Interviewer: What is the target, and where is its site?

Designer: It is the enamine deaminase RidA from Hyphomicrobiales. The site spans a helix, a strand and nearby loops. All complexes here are computer models, and the binding outcomes are predictions drawn from them, not measurements.

Interviewer: The target sequence is: MPGIKGTGIAAAFSDAVRVDHADHFVLYISGKLATDEDGNIVGRTMAEQAERALQNIKEILEQQGAGMQHIVRTLIFVTQIDAQSLREIHEVRARFFKDGRFPASTLVRTSQLVRDGGLIEIEAEAVVPR

The starting 71-residue minibinder is: MDIMTAQFQKEGVFVDLIRFDDGSFLVFAFKADGTIKPSEHRPKDEARARRIFNAIAENVENGNSDFDVES

Predicted structure:
Amino acid sequence: MPGIKGTGIAAAFSDAVRVDHADHFVLYISGKLATDEDGNIVGRTMAEQAERALQNIKEILEQQGAGMQHIVRTLIFVTQIDAQSLREIHEVRARFFKDGRFPASTLVRTSQLVRDGGLIEIEAEAVVPR
Amino acid sequence: MDIMTAQFQKEGVFVDLIRFDDGSFLVFAFKADGTIKPSEHRPKDEARARRIFNAIAENVENGNSDFDVES
Repeated sequence: MPGIKGTGIAAAFSDAVRVDHADHFVLYISGKLATDEDGNIVGRTMAEQAERALQNIKEILEQQGAGMQHIVRTLIFVTQIDAQSLREIHEVRARFFKDGRFPASTLVRTSQLVRDGGLIEIEAEAVVPR
Repeated sequence: MDIMTAQFQKEGVFVDLIRFDDGSFLVFAFKADGTIKPSEHRPKDEARARRIFNAIAENVENGNSDFDVES
């Protein structure tokens, strides 16, 4: 699982840790920013970055045979909380979490994220039946 | 810190309770399909914020997306 590109630290942390149980497994997905394959932030708005961050999470899930429906918890770090940023985040979440079942969520403002220009970072936990 | 201290969500409707670092509050209600105008309530204390949050969330749980619970 790839780490954050461009840090000069080879896999100081992984994209996810898998823990196996008898009839399911759990994925603990590290915080994802709106990064491209080179680790650069793409998207200028909260909505654009939320979409890319969730897409990056979705790809990690798919590598493990899982999907967005398996996410049970998210922790969301943002650089701004107001009505506009909340609307942008929720519009994107509604597209990624269908069937009316959304993960338990925490949303917190932080002054900055690890990447220049990053507006949002999303950690996720998933429970996947085998 | 600015933090969401409660959230309710059902079928594309989101109701957020935010506590800001300056001690102020926001109860934000939003429906993602755009059919209802988002609401913002800025009550003066947490007890009022939770009452508004709970009232909107109960309406949504019961199939009523009426975000204007103190009109």

Binder Met4 packs against target Leu107, and their backbones hydrogen-bond. Does leucine in place of Met4 raise, lower or preserve binding?

Designer: Lowers it, by prediction. Leucine keeps both interactions, so the contacts don't explain the loss. The start remains the incumbent, our best design so far.

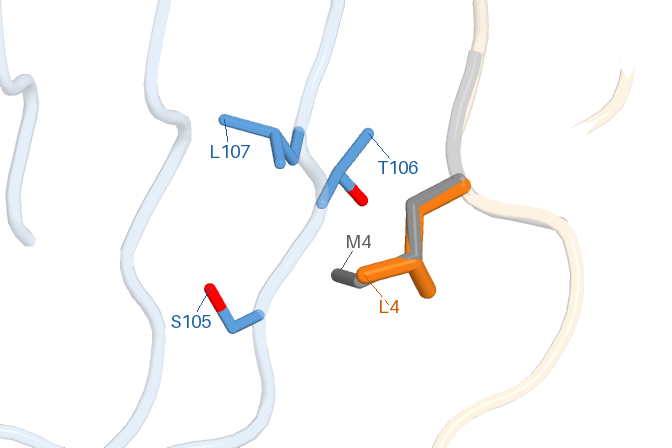
Leucine (orange) in place of binder Met4 (gray), with target Ser105, Thr106 and Leu107 (blue). Throughout, dashed lines are the polar contacts of just the one model drawn; only those that persist from model to model count as bonds in the text.

Interviewer: Binder Gln9 touches target Phe102 and hydrogen-bonds to Arg93 and the Pro103 backbone. Does isoleucine in its place hurt binding?

Designer: No, it is predicted to help, and this becomes the incumbent. Ile9 loses those bonds but stays against Phe102, while binder Glu11 gains a backbone hydrogen bond to target Asp99. A nonpolar neighbor probably suits the aromatic ring.

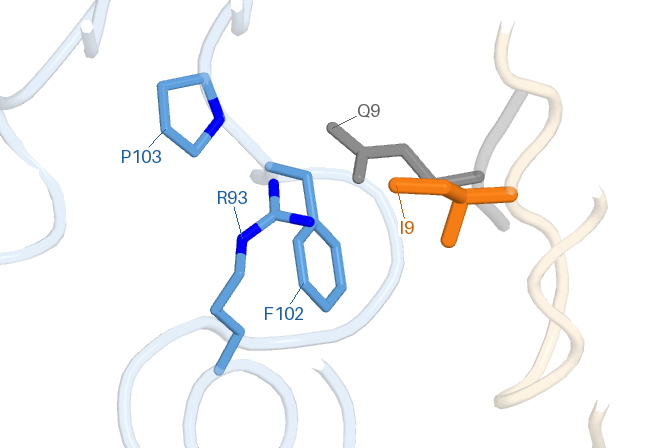
Isoleucine in place of Gln9, with target Arg93, Phe102 and Pro103.

Interviewer: How's binding affected by aspartate in place of Glu11, given that bond to Asp99?

Designer: It isn't, really, in the model. The bond persists, though like charges now sit close. The incumbent stays.

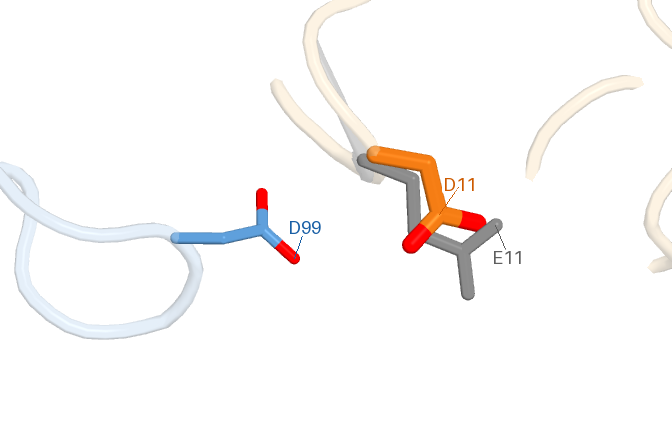
Aspartate in place of Glu11, with target Asp99.

Interviewer: Does isoleucine in place of Met4, against target Leu107, raise, lower or preserve binding?

Designer: Lowers predicted binding sharply, although the packing and backbone bond remain. Since leucine also loses, methionine's flexible, unbranched shape may matter.

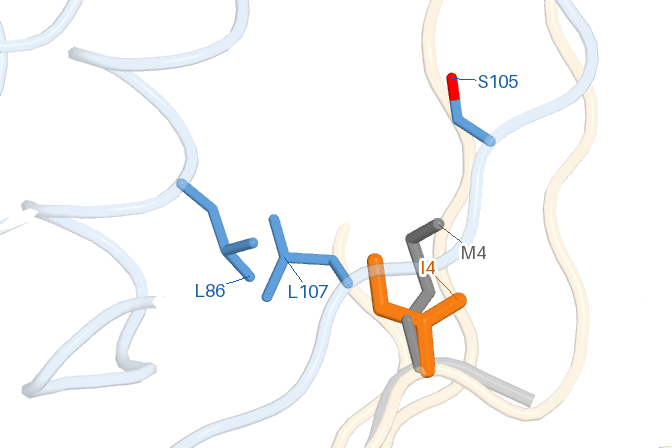
Isoleucine in place of Met4, with target Leu86, Ser105 and Leu107.

Interviewer: Binder Ile18 rests on target Ile81 and Leu86. Does valine in its place hurt?

Designer: No, computed binding is essentially unchanged. Valine reaches only Ile81, suggesting the Leu86 contact is dispensable. The incumbent keeps Ile18.

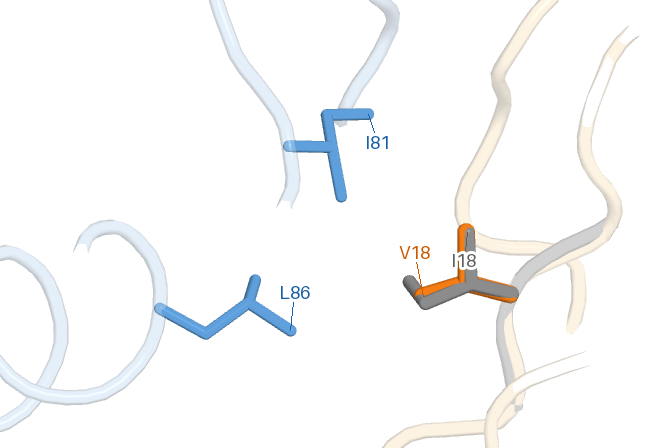
Valine in place of Ile18, with target Ile81 and Leu86.

Interviewer: Binder Asp2 lies against target Arg109, forming a salt bridge and backbone bond, while Asp16 touches and hydrogen-bonds to target His90. How's binding affected by arginine in place of Asp2 and serine in place of Asp16?

Designer: Very negatively, the prediction says, and the binder cannot be placed reliably. Arginine may repel Arg109 and serine may fall short of His90, but their effects can't be separated.

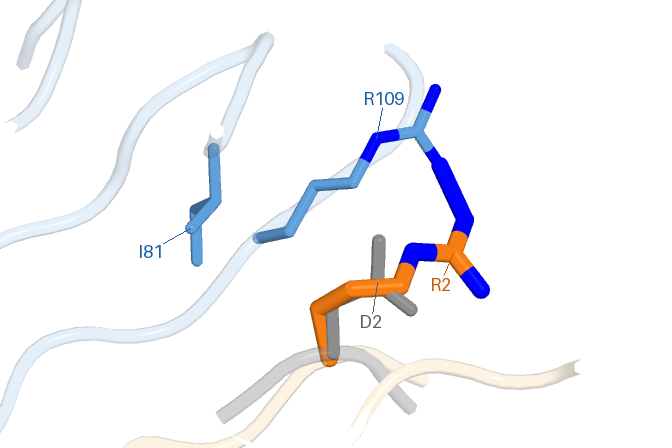
Arginine in place of Asp2, with target Ile81 and Arg109.

Interviewer: Binder Phe14 contacts target His90, Ala94 and Phe102, and binder Ala32 grazes Ala94. Do serine in place of Phe14 and isoleucine in place of Ala32 raise, lower or preserve binding?

Designer: They lower it, as modelled. Ser14 retains only His90, and binder residues 11 and 16 lose their hydrogen bonds to the target. Ile32 meets target His90 and Glu91, and Ile9 also reaches His90. Lost aromatic packing is a plausible cause, though neither replacement is isolated.

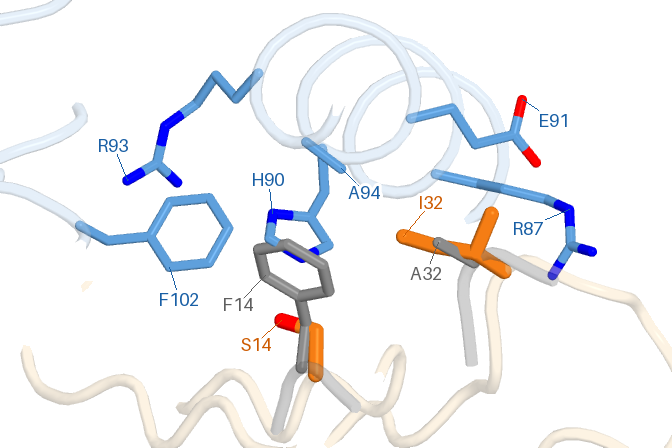
Serine in place of Phe14 and isoleucine in place of Ala32, with target His90, Glu91, Ala94 and Phe102.

Interviewer: Binder Phe30 covers target Arg87, His90 and Glu91. Does isoleucine in place of both Phe30 and Met4, Leu107's partner, hurt?

Designer: Yes, it hurts predicted binding badly. Both keep their packing partners, but the backbone bond to Leu107 disappears, along with some contacts elsewhere. Ile4 is already very costly alone, so Ile30 need not be responsible.

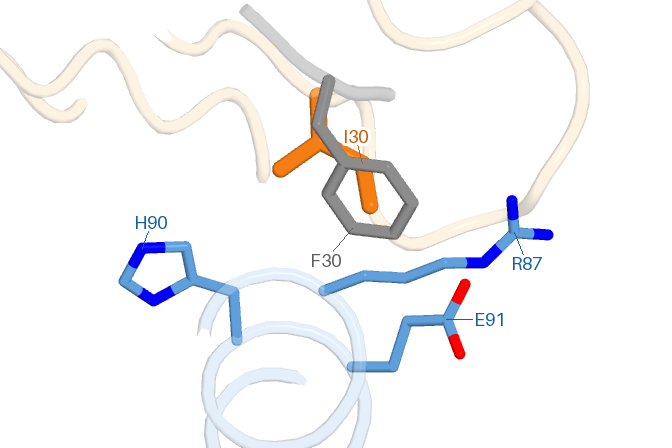
Isoleucine in place of Phe30, with target Arg87, His90 and Glu91.

Interviewer: How's binding affected by phenylalanine in place of Met4, on target Leu107, plus alanine in place of Gln7, which hydrogen-bonds to target His90?

Designer: Very negatively, by computation. Neither new residue holds a steady contact, and binder Asp2 loses its backbone bond to target Arg109. The bulky ring may disrupt strand pairing, though Ala7 could contribute.

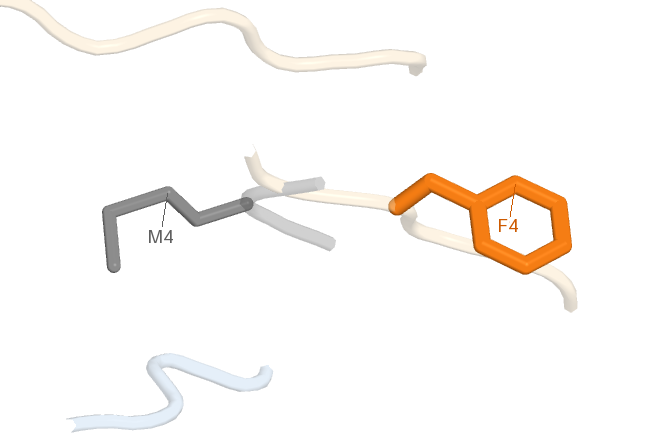
Phenylalanine in place of Met4, with the old binder laid onto the new pose and no target residue near enough to draw.

Interviewer: Binder Gly12 just brushes target Asp99. Does lysine in its place raise, lower or preserve binding?

Designer: Lowers it greatly, in the prediction. Lysine only skims target Phe102, and binder Met1 loses contact with target Val108. The loop may need glycine's backbone freedom.

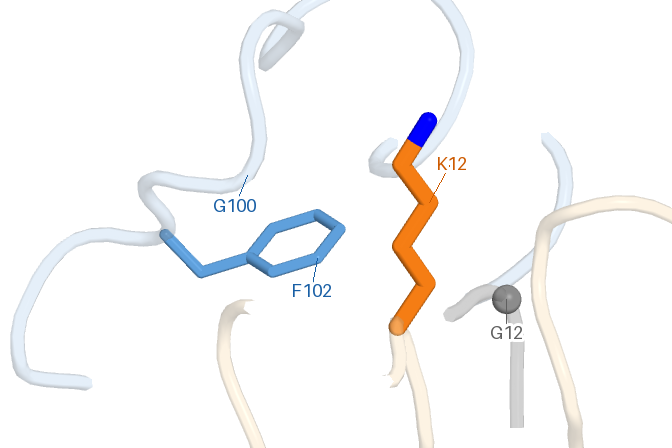
Lysine in place of Gly12, with target Gly100 and Phe102.

Interviewer: Take glutamate in place of Gln7, bonded to target His90, with aspartate in place of Glu11, bonded to target Asp99. Does that hurt?

Designer: No, it helps modelled binding, and both replacements enter the incumbent. Glu7 trades the His90 bond for a salt bridge with target Arg93, while Asp11 keeps the backbone bond. Since Asp11 alone changes little, the salt bridge probably supplies the gain.

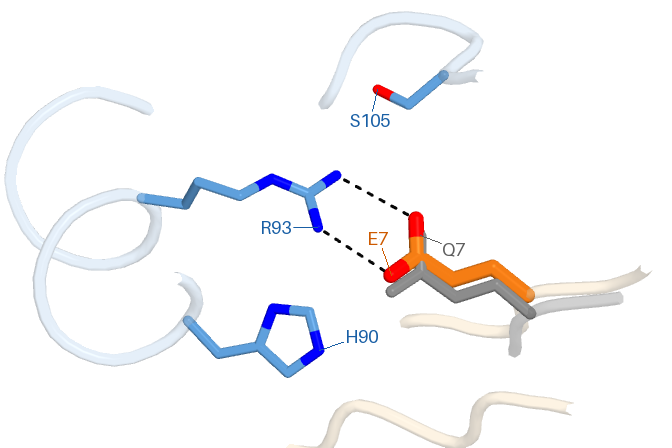
Glutamate in place of Gln7, with target His90, Arg93 and Ser105.

Interviewer: How's binding affected by methionine in place of Ile3, against target Val108, and valine in place of Ala32, which grazes target Ala94?

Designer: Hardly at all, by prediction, so the incumbent stands. Met3 keeps Val108, and Val32 meets target Glu91 and Ala94, apparently without benefit.

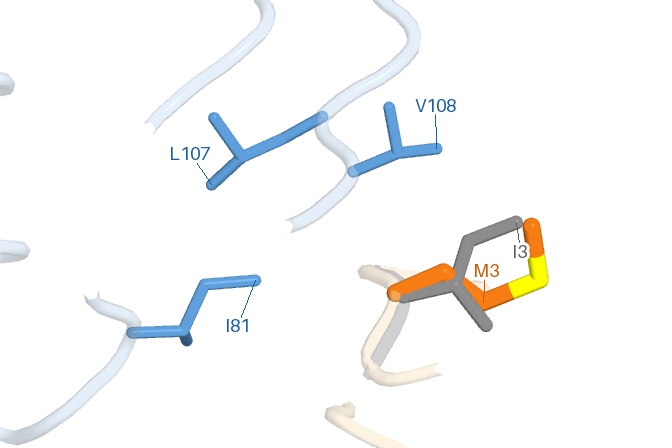
Methionine in place of Ile3, with target Ile81, Leu107 and Val108.

Interviewer: On its own, does valine in place of Ala32, beside target Ala94, raise, lower or preserve binding?

Designer: Preserves it, as computed. Valine sits more fully against Ala94, but this contact seems peripheral. Ala32 stays.

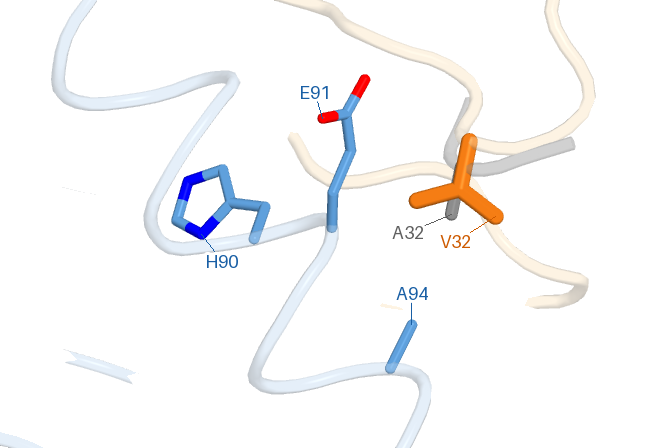
Valine in place of Ala32, with target His90, Glu91 and Ala94.

Interviewer: Does methionine in place of Ile3, on target Val108, hurt by itself?

Designer: No, expected binding is about the same. Either nonpolar side chain seems able to cover Val108. Ile3 stays.

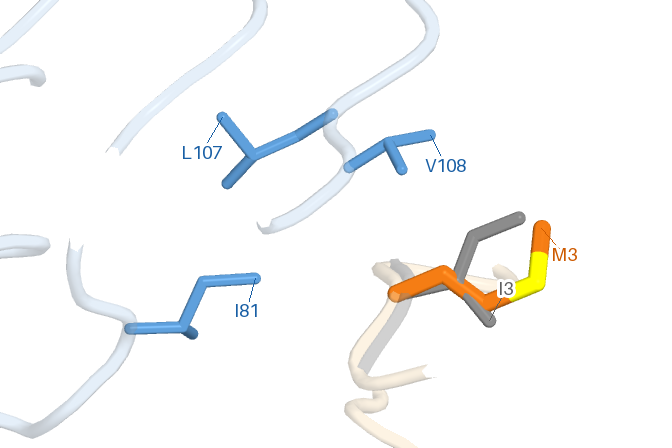
Methionine in place of Ile3, with target Ile81, Leu107 and Val108.

Interviewer: How's binding affected by glutamate in place of Asp21, which has no lasting target contact, and isoleucine in place of Phe30, on target Arg87, His90 and Glu91?

Designer: It isn't, really, in the prediction, and neither is kept. Glu21 brushes target Arg109, and Ile30 retains Arg87 and His90. That supports Ile4 as the problem in the earlier double-isoleucine design.

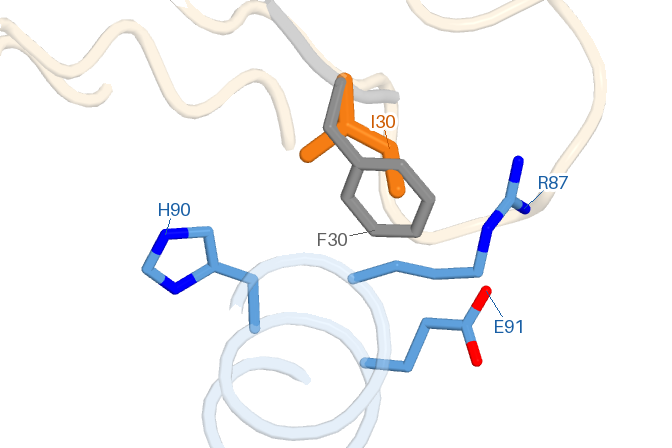
Isoleucine in place of Phe30, with target Arg87, His90 and Glu91.

Interviewer: Binder Phe20 only lightly touches target Ile81. Does glutamine in its place raise, lower or preserve binding?

Designer: Lowers modelled binding steeply. Glutamine finds no stable target partner, binder Ile18 leaves target Leu86, and binder Asp16 stops packing against target His90. The ring may support the binder's own sheet, positioning other residues.

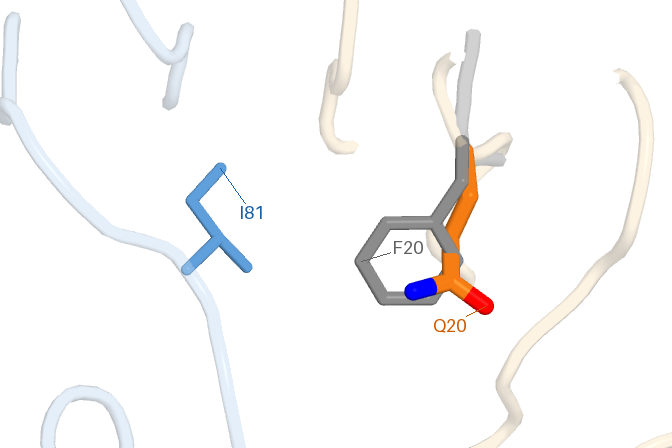
Glutamine in place of Phe20, with target Ile81.

Interviewer: Does phenylalanine in place of Met4, on target Leu107, hurt alongside serine in place of Glu7, which pairs with target Arg93?

Designer: Yes, predicted binding suffers greatly. Phe4 touches target Leu86 and Leu107 but lacks the backbone bond, and Ser7 loses the salt bridge. Either loss could matter, and new packing by binder Phe20 and Phe28 apparently cannot compensate.

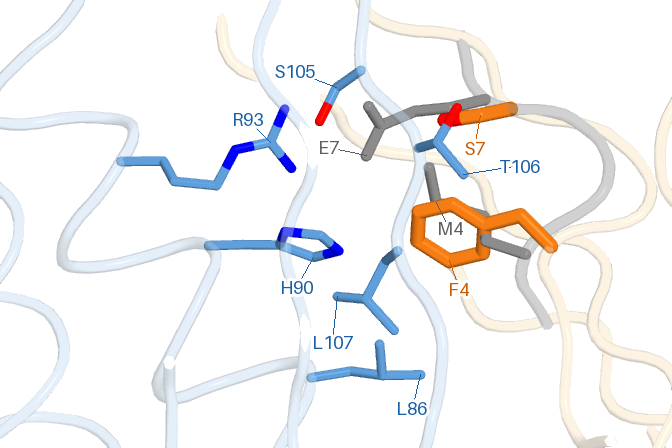
Phenylalanine in place of Met4 and serine in place of Glu7, with target Leu86, Arg93 and Leu107.

Interviewer: Which design is best overall?

Designer: The one carrying Glu7, Ile9 and Asp11. It is predicted to bind far better than the start, with a confidently modelled interface.

Its sequence is: MDIMTAEFIKDGVFVDLIRFDDGSFLVFAFKADGTIKPSEHRPKDEARARRIFNAIAENVENGNSDFDVES

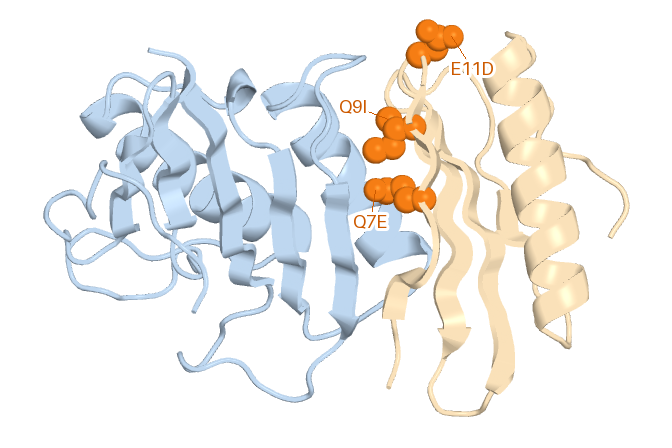
The final complex, with the target pale blue, the binder pale orange and side chains differing from the start as orange spheres.

Interviewer: What does this target want from a binder?

Designer: The predictions favor backbone pairing of binder positions 2 and 4 with target Arg109 and Leu107, with methionine at 4. They favor acidic side chains at 2 and 7, facing target Arg109 and Arg93, and nonpolar isoleucine at 9 against target Phe102. Binder Phe14, Asp16, Ile18, Phe28 and Phe30 cover the target helix, though their individual importance is less certain.

Positions 3, 11, 18, 30 and 32 tolerate the modest changes tried. The predictions argue against branched side chains at 4, and probably aromatic ones, and against giving up Gly12 or Phe20, which seem to matter more than their light target contacts suggest.